# Shaping a minibinder against a sulfotransferase domain-containing protein

The target was a sulfotransferase domain-containing protein from Alphaproteobacteria.

Target sequence: MSERWTSPRPGLSLLRRGHAPIRAIQVYGQRCSGTNVLIRSIEANLGAAAFTESCGFKHWFVPEQVLFPRDVMVLVIARDPVDWVRSLHRQPWHAHPDLKALGFSDFIRAPWHSYWDQEFWGVDADHPVLGREMLHERCPVTGDRFANPLAKRTAKLRHWSELGDRAHHVALLGQDAFLADPQGVIDDLAAATGLTRSGPFVSHDSYKGQGFRKFVPTRYDRVSDADLAHIHAWLDPEVEARFGFDIPALQAQAAE

Starting binder: MSDEERFLREKKQPLIYYEAELIVNEILKKLVKKFKKILSLGVSYAKESSKLKVNGKDYSIDSELDGDNLYIYIEKDGQEMIFRFKLK

In silico complex, binder last:
């Protein structure tokens, strides 16, 4: 049977393995990529039961032993890489304090370090992991910290976008496409899954609360040429294109 | 679920998944041995349920043999993770 990707709109790609009804959607994406707004939109418009968390934490690599049921669609959302990393630097809640103290240019070049922060993760004061490194944010192949947040982005987006070897149904979504037409994206997901809208479309435009506040300028003149070159050097243009992002190919590898 | 309730739930999710992984690591060898023996007797379906305390918190564990697959369901406060292991 052909397992062809289809695209009902720019920035949304779908992989289906057969015609079985889909019961629920498991979401993955990095922090600051709009996962919460997307999840709320799914719950409000397709039903609370249409969202599942049974296939792992939405921000982590998925362990090999985690089950993807036949009736679950994996939905991966990614944000424009420059907008994403600026937001991550502004809101680095899960990052180690040493990273939080860095200016943007140093932040995007520093090895990634997450820790079991006491208040962010709801960890009791006497829990043995409190203050320890969160090893789930290390490279699952090497066990090392990622060289910088862009290396982590590339590894996670490659991992999640390639879950079609394990999951029966996969959707890849660019956040820009979702924000441009949230109702259209939800209706495309409904058509792809067989899930039914609960009623008139309910708009969710909040970031962890009220309204989606992160308006990303259409220009990048506040990111230096050196920082932009660093960002692009650590992205995989093919992986980024899976979510509808057009990353300039490297003209020459920086020799150092 | 309200925005506030969801936010609080999301703060606790990583710890619950981490502890579910610890539970699976602790029990897997014993369960595999047990269910492989059941399979060898010609039984292709079986279930068991238990609880395990991790860091002072109770987790519900359901194990299910169905054919050659062992499914382990780890649950706390309505949040569930499902693991699958092939026995052959």
């Amino acid at each position: 049977m052909s397992e062809r990707w289809t695209s009902p709109r720019p920035g949304l790609s779908l992989l289906r393995r057969g015609h079985a009804p889909i019961r629920a959607i498991q979401v993955y994406g990095q922090r600051c990529s709009g996962t919460n707004v997307l999840i709320r939109s799914i719950e409000a418009n397709l039903g609370a039961a249409a969202f599942t968390e049974s296939c792992g934490f939405k921000h982590w690599f998925v362990p090999e032993q985690v089950l993807f049921p036949r009736d679950v669609m994996v939905l991966v959302i990614a944000r424009d890489p420059v907008d994403w990393v600026r937001s991550l630097h502004r809101q680095p809640w899960h990052a180690h304090p040493d990273l939080k103290a860095l200016g943007f240019s140093d932040f995007i070049r520093a090895p990634w370090h997450s820790y079991w922060d006491q208040e962010f993760w709801g960890v009791d004061a006497d829990h043995p992991v409190l203050g320890r490194e969160m090893l789930h944010e290390r490279c699952p192949v090497t066990g090392d910290r990622f060289a910088n947040p862009l290396a982590k982005r590339t590894a996670k987006l490659r991992h999640w976008s390639e879950l079609g070897d394990r999951a029966h149904h996969v959707a890849l979504l660019g956040q820009d496409a979702f924000l441009a037409d949230p109702q259209g994206v939800i209706d495309d997901l409904a058509a792809a899954t067989g899930l039914t809208r609960s009623g008139p479309f309910v708009s969710h435009d909040s970031y962890k609360g009220q309204g989606f506040r992160k308006f990303v300028p259409t220009r990048y003149d506040r990111v230096s040429d050196a920082d932009l070159a660093h960002i692009h050097a650590w992205l995989d243009p093919e992986v980024e294109a899976r979510f509808g992002f057009d990353i300039p190919a490297l003209q020459a590898q920086a020799a150092e | 679920m309200s925005d506030e309730e969801r936010f609080l739930r999301e703060k606790k999710q990583p710890l619950i998944y981490y502890e579910a992984e610890l539970i699976v690591n602790e029990i897997l060898k014993k369960l595999v041995k047990k269910f492989k023996k059941i399979l060898s007797l010609g039984v292709s379906y079986a279930k068991e349920s238990s609880k395990l305390k991790v860091n002072g918190k109770d987790y519900s564990i359901d194990s299910e043999l169905d054919g050659d697959n062992l499914y382990i369901y780890i649950e706390k406060d309505g949040q569930e993770m499902i693991f699958r292991f092939k026995l052959k």

All structures and binding effects described here were computed, and none was measured.

## Helix 1 and the edge strand

Predicted affinity for the K12Y+E21H+M81R variant fell sharply. In the starting binder, Glu21 on helix 1 hydrogen-bonded to target His136, Met81 on strand 4 grazed target Ser54, Gly56 and Val66, and Lys12 had no steady partner. The variant could not be placed reliably, so the cause stayed unclear.

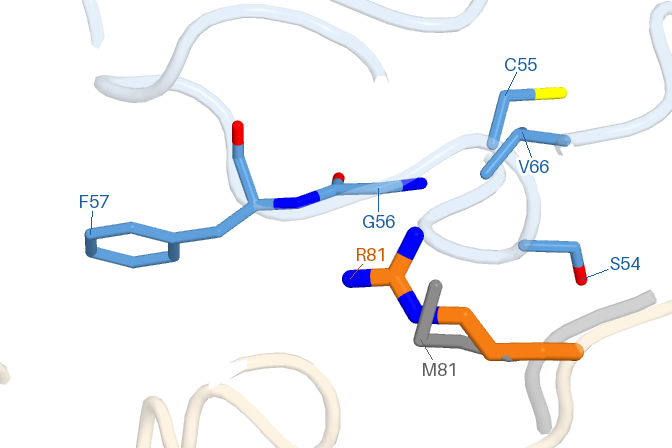
M81R laid onto the earlier pose, with the old side chain gray, the new one orange, and target residues including Ser54, Gly56 and Val66 blue. In every panel, a dashed line is a polar contact in that particular model; the discussion ignores those that don't recur across predictions.

The K51T+Q79L+R84K variant was predicted to leave the binder better able to bind, and it became the incumbent. Leu79 rested against target Glu53, which the glutamine had only brushed, and may have supplied the gain. Lys84 kept the arginine's backbone pairing with target Gln65 and its contact with Leu67, while binder position 51 stayed off the interface.

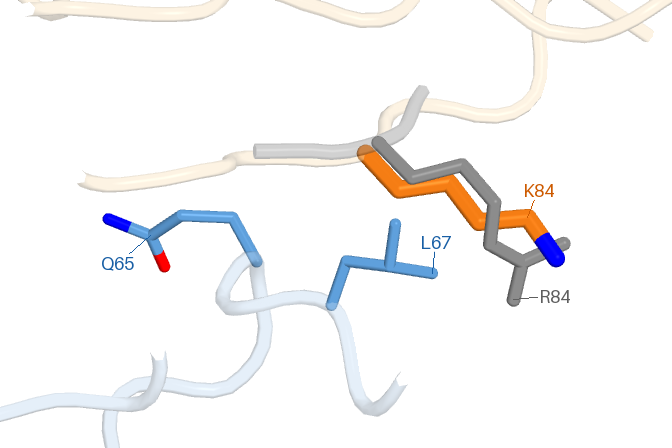
R84K beside target Gln65 and Leu67.

There was reason to expect much weaker binding from R6L+R9N+E21Q+E80D. Binder Arg6 and Arg9 had formed salt bridges with target Glu43 and Glu53, respectively, and these vanished along with the bond to target His136. The pose shifted, leaving Leu6 against target Phe215. The lost polar pairs had probably helped orient the helix.

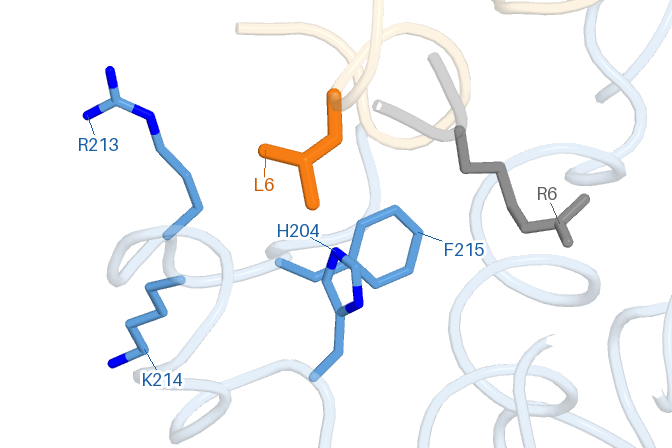
R6L near target His204, Arg213, Lys214 and Phe215, with the old binder laid onto the new pose.

Predicted affinity for Y17I+Y71L stayed about the same, and the incumbent was kept. Ile17 gave up the tyrosine's hydrogen bonds to the target backbone at Glu53 and Gly56 but added contact with Trp60, while binder Leu71 lost hold of target Leu67. The new nonpolar contact may have offset the losses.

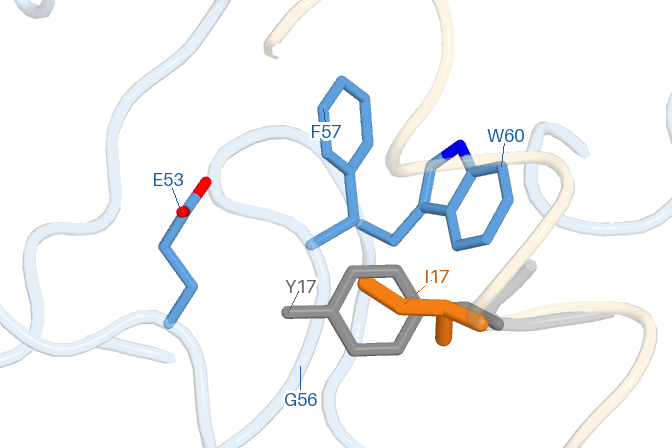
Y17I among target Glu53, Gly56, Phe57 and Trp60.

## The helix beside target Trp121 and His127

The K12R+E19P variant was predicted to be far less able to bind, and it yielded no trustworthy complex. Binder Glu19 had hydrogen-bonded to target His127, whereas Lys12 only skimmed target Trp121. Proline would remove that bond and could distort the helix, since it lacks a backbone amide hydrogen.

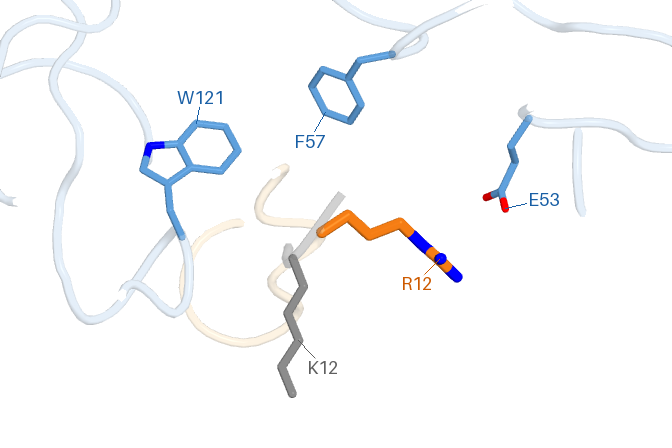
K12R laid onto the earlier pose, near target Glu53, Phe57 and Trp121.

Much weaker binding was also expected from R6Q+L15F+F83M+K84L. In the incumbent, Arg6 paired with target Glu43, Leu15 nestled against target Trp116 and His127, and Phe83 and Lys84 lay along target Gln65 to Leu67. Lost charge or crowding by Phe15 was plausible, but there was no reliable placement to check either against.

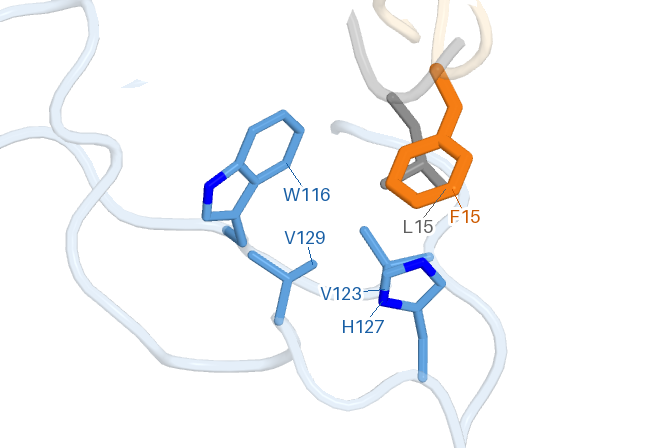
L15F laid onto the earlier pose, among target Trp116, Val123, His127 and Val129.

Computed affinity for K12E+E19M dropped steeply. Glu12 grazed target Trp121 as the lysine had, but Met19 lost the hydrogen bond to target His127. The binder shifted, and its salt bridges to target Arg40 and Glu53 broke. Together with the proline variant, this suggested an anchoring role for Glu19, although position 12 changed both times.

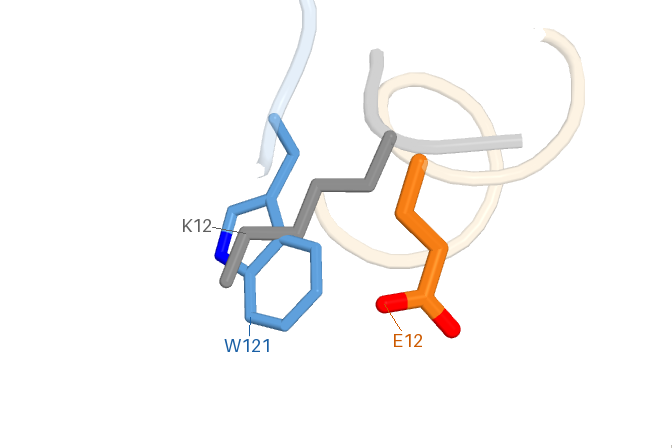
K12E beside target Trp121.

The F7K+K12N variant was predicted to bind better and became the incumbent. Neither new residue touched the target steadily. Binder Ile82 gained contact with target Ser54, while Tyr17, Leu79 and Glu80 each gave up an interaction, so the contacts did not explain the improvement.

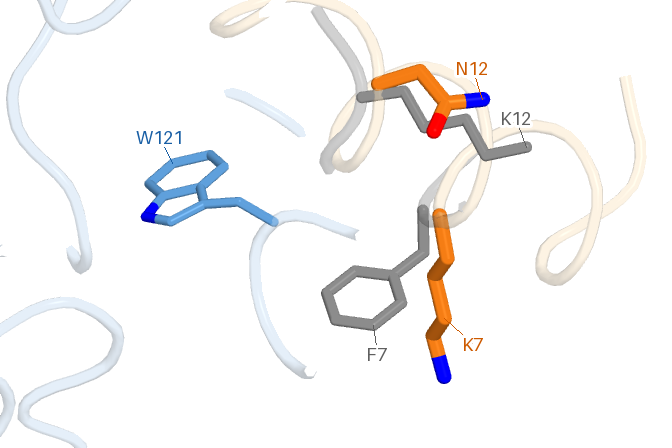
F7K+K12N with target Trp121.

## The early helical turns

There was reason to expect that D3H+E10L+K11R weakened binding. His3 lost the salt bridge to target Arg40, and Leu10 could not replace the glutamate's polar links to target Asn36 and Lys58. Binder Lys11 had lain along target Glu119 to Trp121, but Arg11 instead paired with target Glu43 and Glu53, and Arg6 lost its own bridge. The new pairing apparently did not cover the cost.

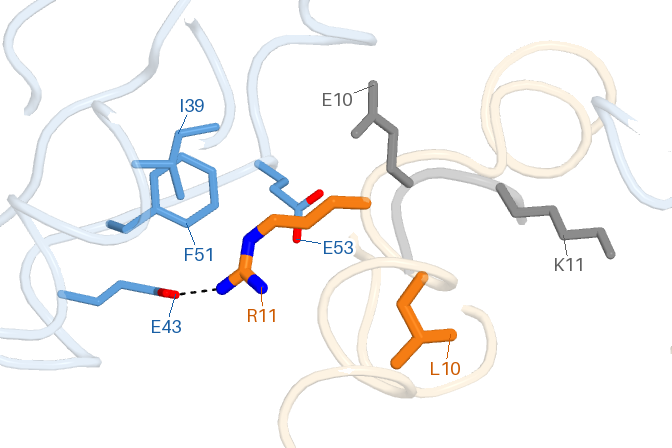
E10L+K11R near target Ile39, Glu43, Phe51 and Glu53, with the old binder laid onto the new pose.

Predicted affinity for P14A+E80S went down a long way. Ala14 met the same target aromatics as the proline (Phe57, Trp60, Trp116 and Trp121), and binder position 80 remained peripheral. Only Ile82's contact with target Ser54 disappeared, which hardly explained so large a fall. Perhaps the proline ring filled the aromatic cluster better than a methyl group could.

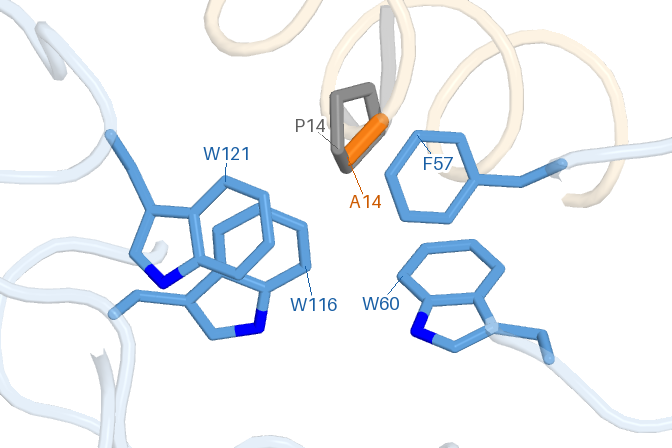
P14A among target Phe57, Trp60, Trp116 and Trp121.

The S2D+K11Y variant was modelled as far less able to bind. Binder Lys11 had hydrogen-bonded to the backbone of target Glu119 and leaned on Phe120 and Trp121, whereas tyrosine only brushed that loop. Binder position 2 made no steady contact either way, so the likelier cause was trading a flexible chain and its amine for a rigid ring.

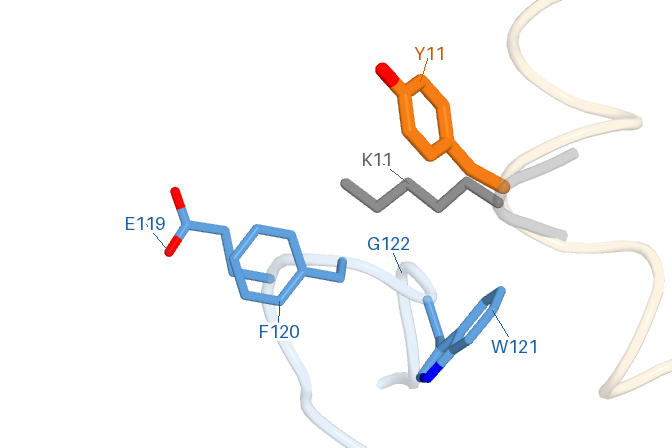
K11Y beside target Glu119, Phe120, Trp121 and Gly122.

Binding was expected to be much weaker with R6Y+E10I+K57S+M81S. Tyr6 settled against target Asn36, Ile39 and Arg40 and hydrogen-bonded to Lys58, but the bridge to target Glu43 was gone. Binder Ile10 forfeited the glutamate's polar bonds, while the serines replaced residues with little or no contact. Extra packing seemed a poor exchange for charge pairing here.

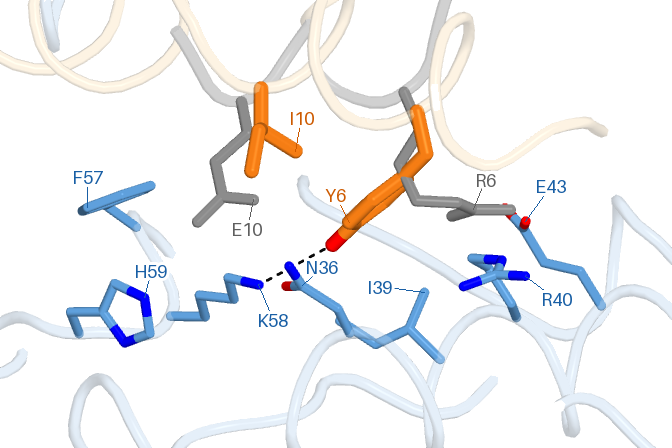
R6Y+E10I near target Asn36, Ile39, Arg40, Glu43 and Lys58.

## The helix face over target Glu53 and Trp60

Predicted affinity for D3E+E10R+Y17F+E26Q went up, making it the incumbent. Arg10 exchanged the glutamate's partners for a salt bridge with target Glu43 and lay across Ile39, Phe51 and Glu53, a patch suited to a long chain with a positive tip. Binder Phe17, lacking the hydroxyl, lost its bond to the target backbone but reached target Trp60, Pro63 and Val66. Binder Gln13 now bonded to that backbone at Glu53 and Gly56. Glu3 only grazed target Arg40 and Gln26 had no partner, so positions 10 and 17 were the likelier contributors, though neither was isolated.

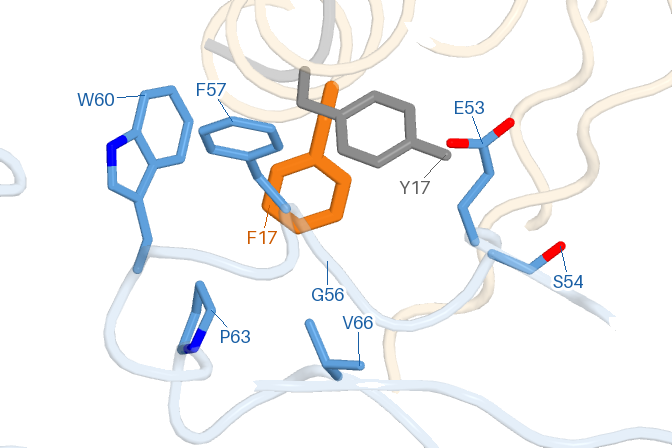
Y17F among target Glu53, Gly56, Phe57, Trp60, Pro63 and Val66.

The R10E+A20I+V24K variant was predicted to leave the binder less able to bind. Glu10 bridged to target Arg40 but abandoned the patch around Glu43 and Phe51. Binder Lys24 gained a hydrogen bond to target Gln65, and Ile20 made no steady contact. The result supported a role for Arg10 without proving it.

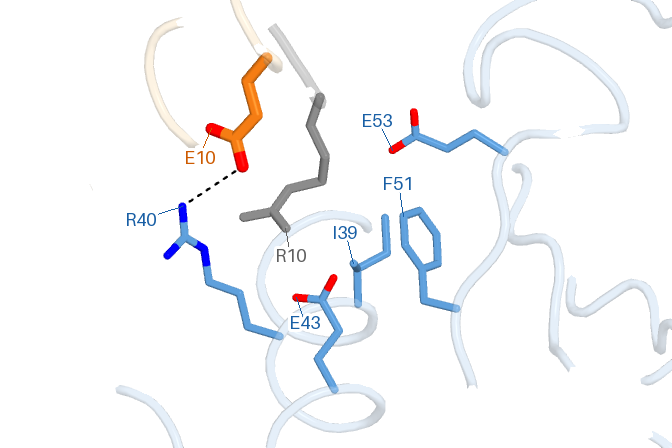
R10E near target Ile39, Arg40, Glu43, Phe51 and Glu53.

There was reason to expect weaker binding from L8V+P14K+I82V. The shorter Val8 no longer reached target Trp121. Lys14 touched target Phe57 and Trp121 but lost the proline's contacts with Trp60 and Phe120, suggesting that a long, charged chain fitted this cluster poorly. Binder Val82 preserved the backbone pairing with target Leu67.

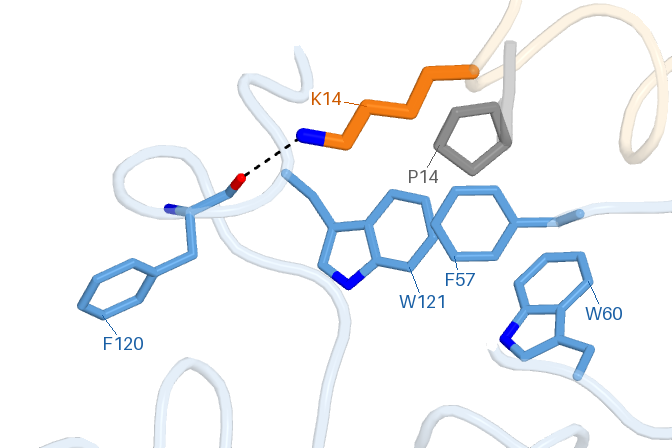
P14K among target Phe57, Trp60, Phe120 and Trp121.

Modelled affinity for L15I+F17W+E21Q+L79Y fell sharply. The bulkier Trp17 left target Trp60 and Pro63 for Ser54 and Cys55. Binder Ile15 lost target Gly122, and Tyr79 only skimmed target Glu53, where leucine had sat snugly. Gln21 kept the bond to target His136, so poorer packing seemed the more likely cause, although the lost charge could also have mattered.

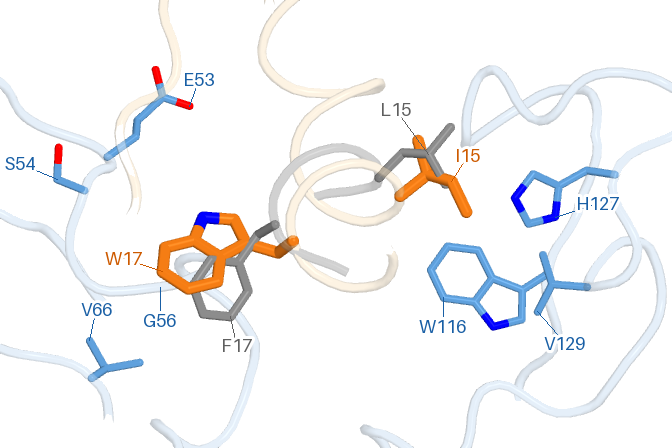
L15I+F17W near target Ser54, Gly56, Val66, Trp116 and His127.

## What the target wants from a binder

The best design overall carried D3E+F7K+E10R+K12N+Y17F+E26Q+K51T+Q79L+R84K. It was predicted to bind far better than the start, with a confidently modelled interface.

Final binder: MSEEERKLRRKNQPLIFYEAELIVNQILKKLVKKFKKILSLGVSYAKESSTLKVNGKDYSIDSELDGDNLYIYIEKDGLEMIFKFKLK

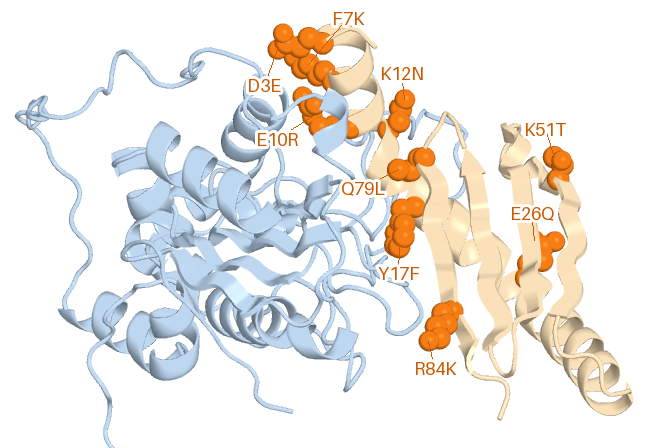
The final complex, with the target pale blue, the binder pale orange and side chains that differ from the start as orange spheres.

The predictions favored a helix with arginines at positions 6 and 10 facing target Glu43, followed by Gln13 bonding to the target backbone. Its middle was largely nonpolar, with compact Pro14 against target Phe57, Trp60 and Phe120, Leu15 and Tyr18 against target Trp116, and Phe17 over target Trp60, Pro63 and Val66. Glutamates at 19 and 21 then hydrogen-bonded to target His127 and His136. On strand 4, positions 82 and 84 paired with target Leu67 and Gln65 through backbone bonds that survived conservative substitutions, and Leu79 covered target Glu53 and Ser54.

The predictions disfavored variants that removed the charge at binder position 6, put leucine or isoleucine at 10, placed tyrosine at 11 or tryptophan at 17, or replaced Pro14, Leu15, Glu19 or Glu21. Because every variant combined substitutions, each of these preferences remained an inference.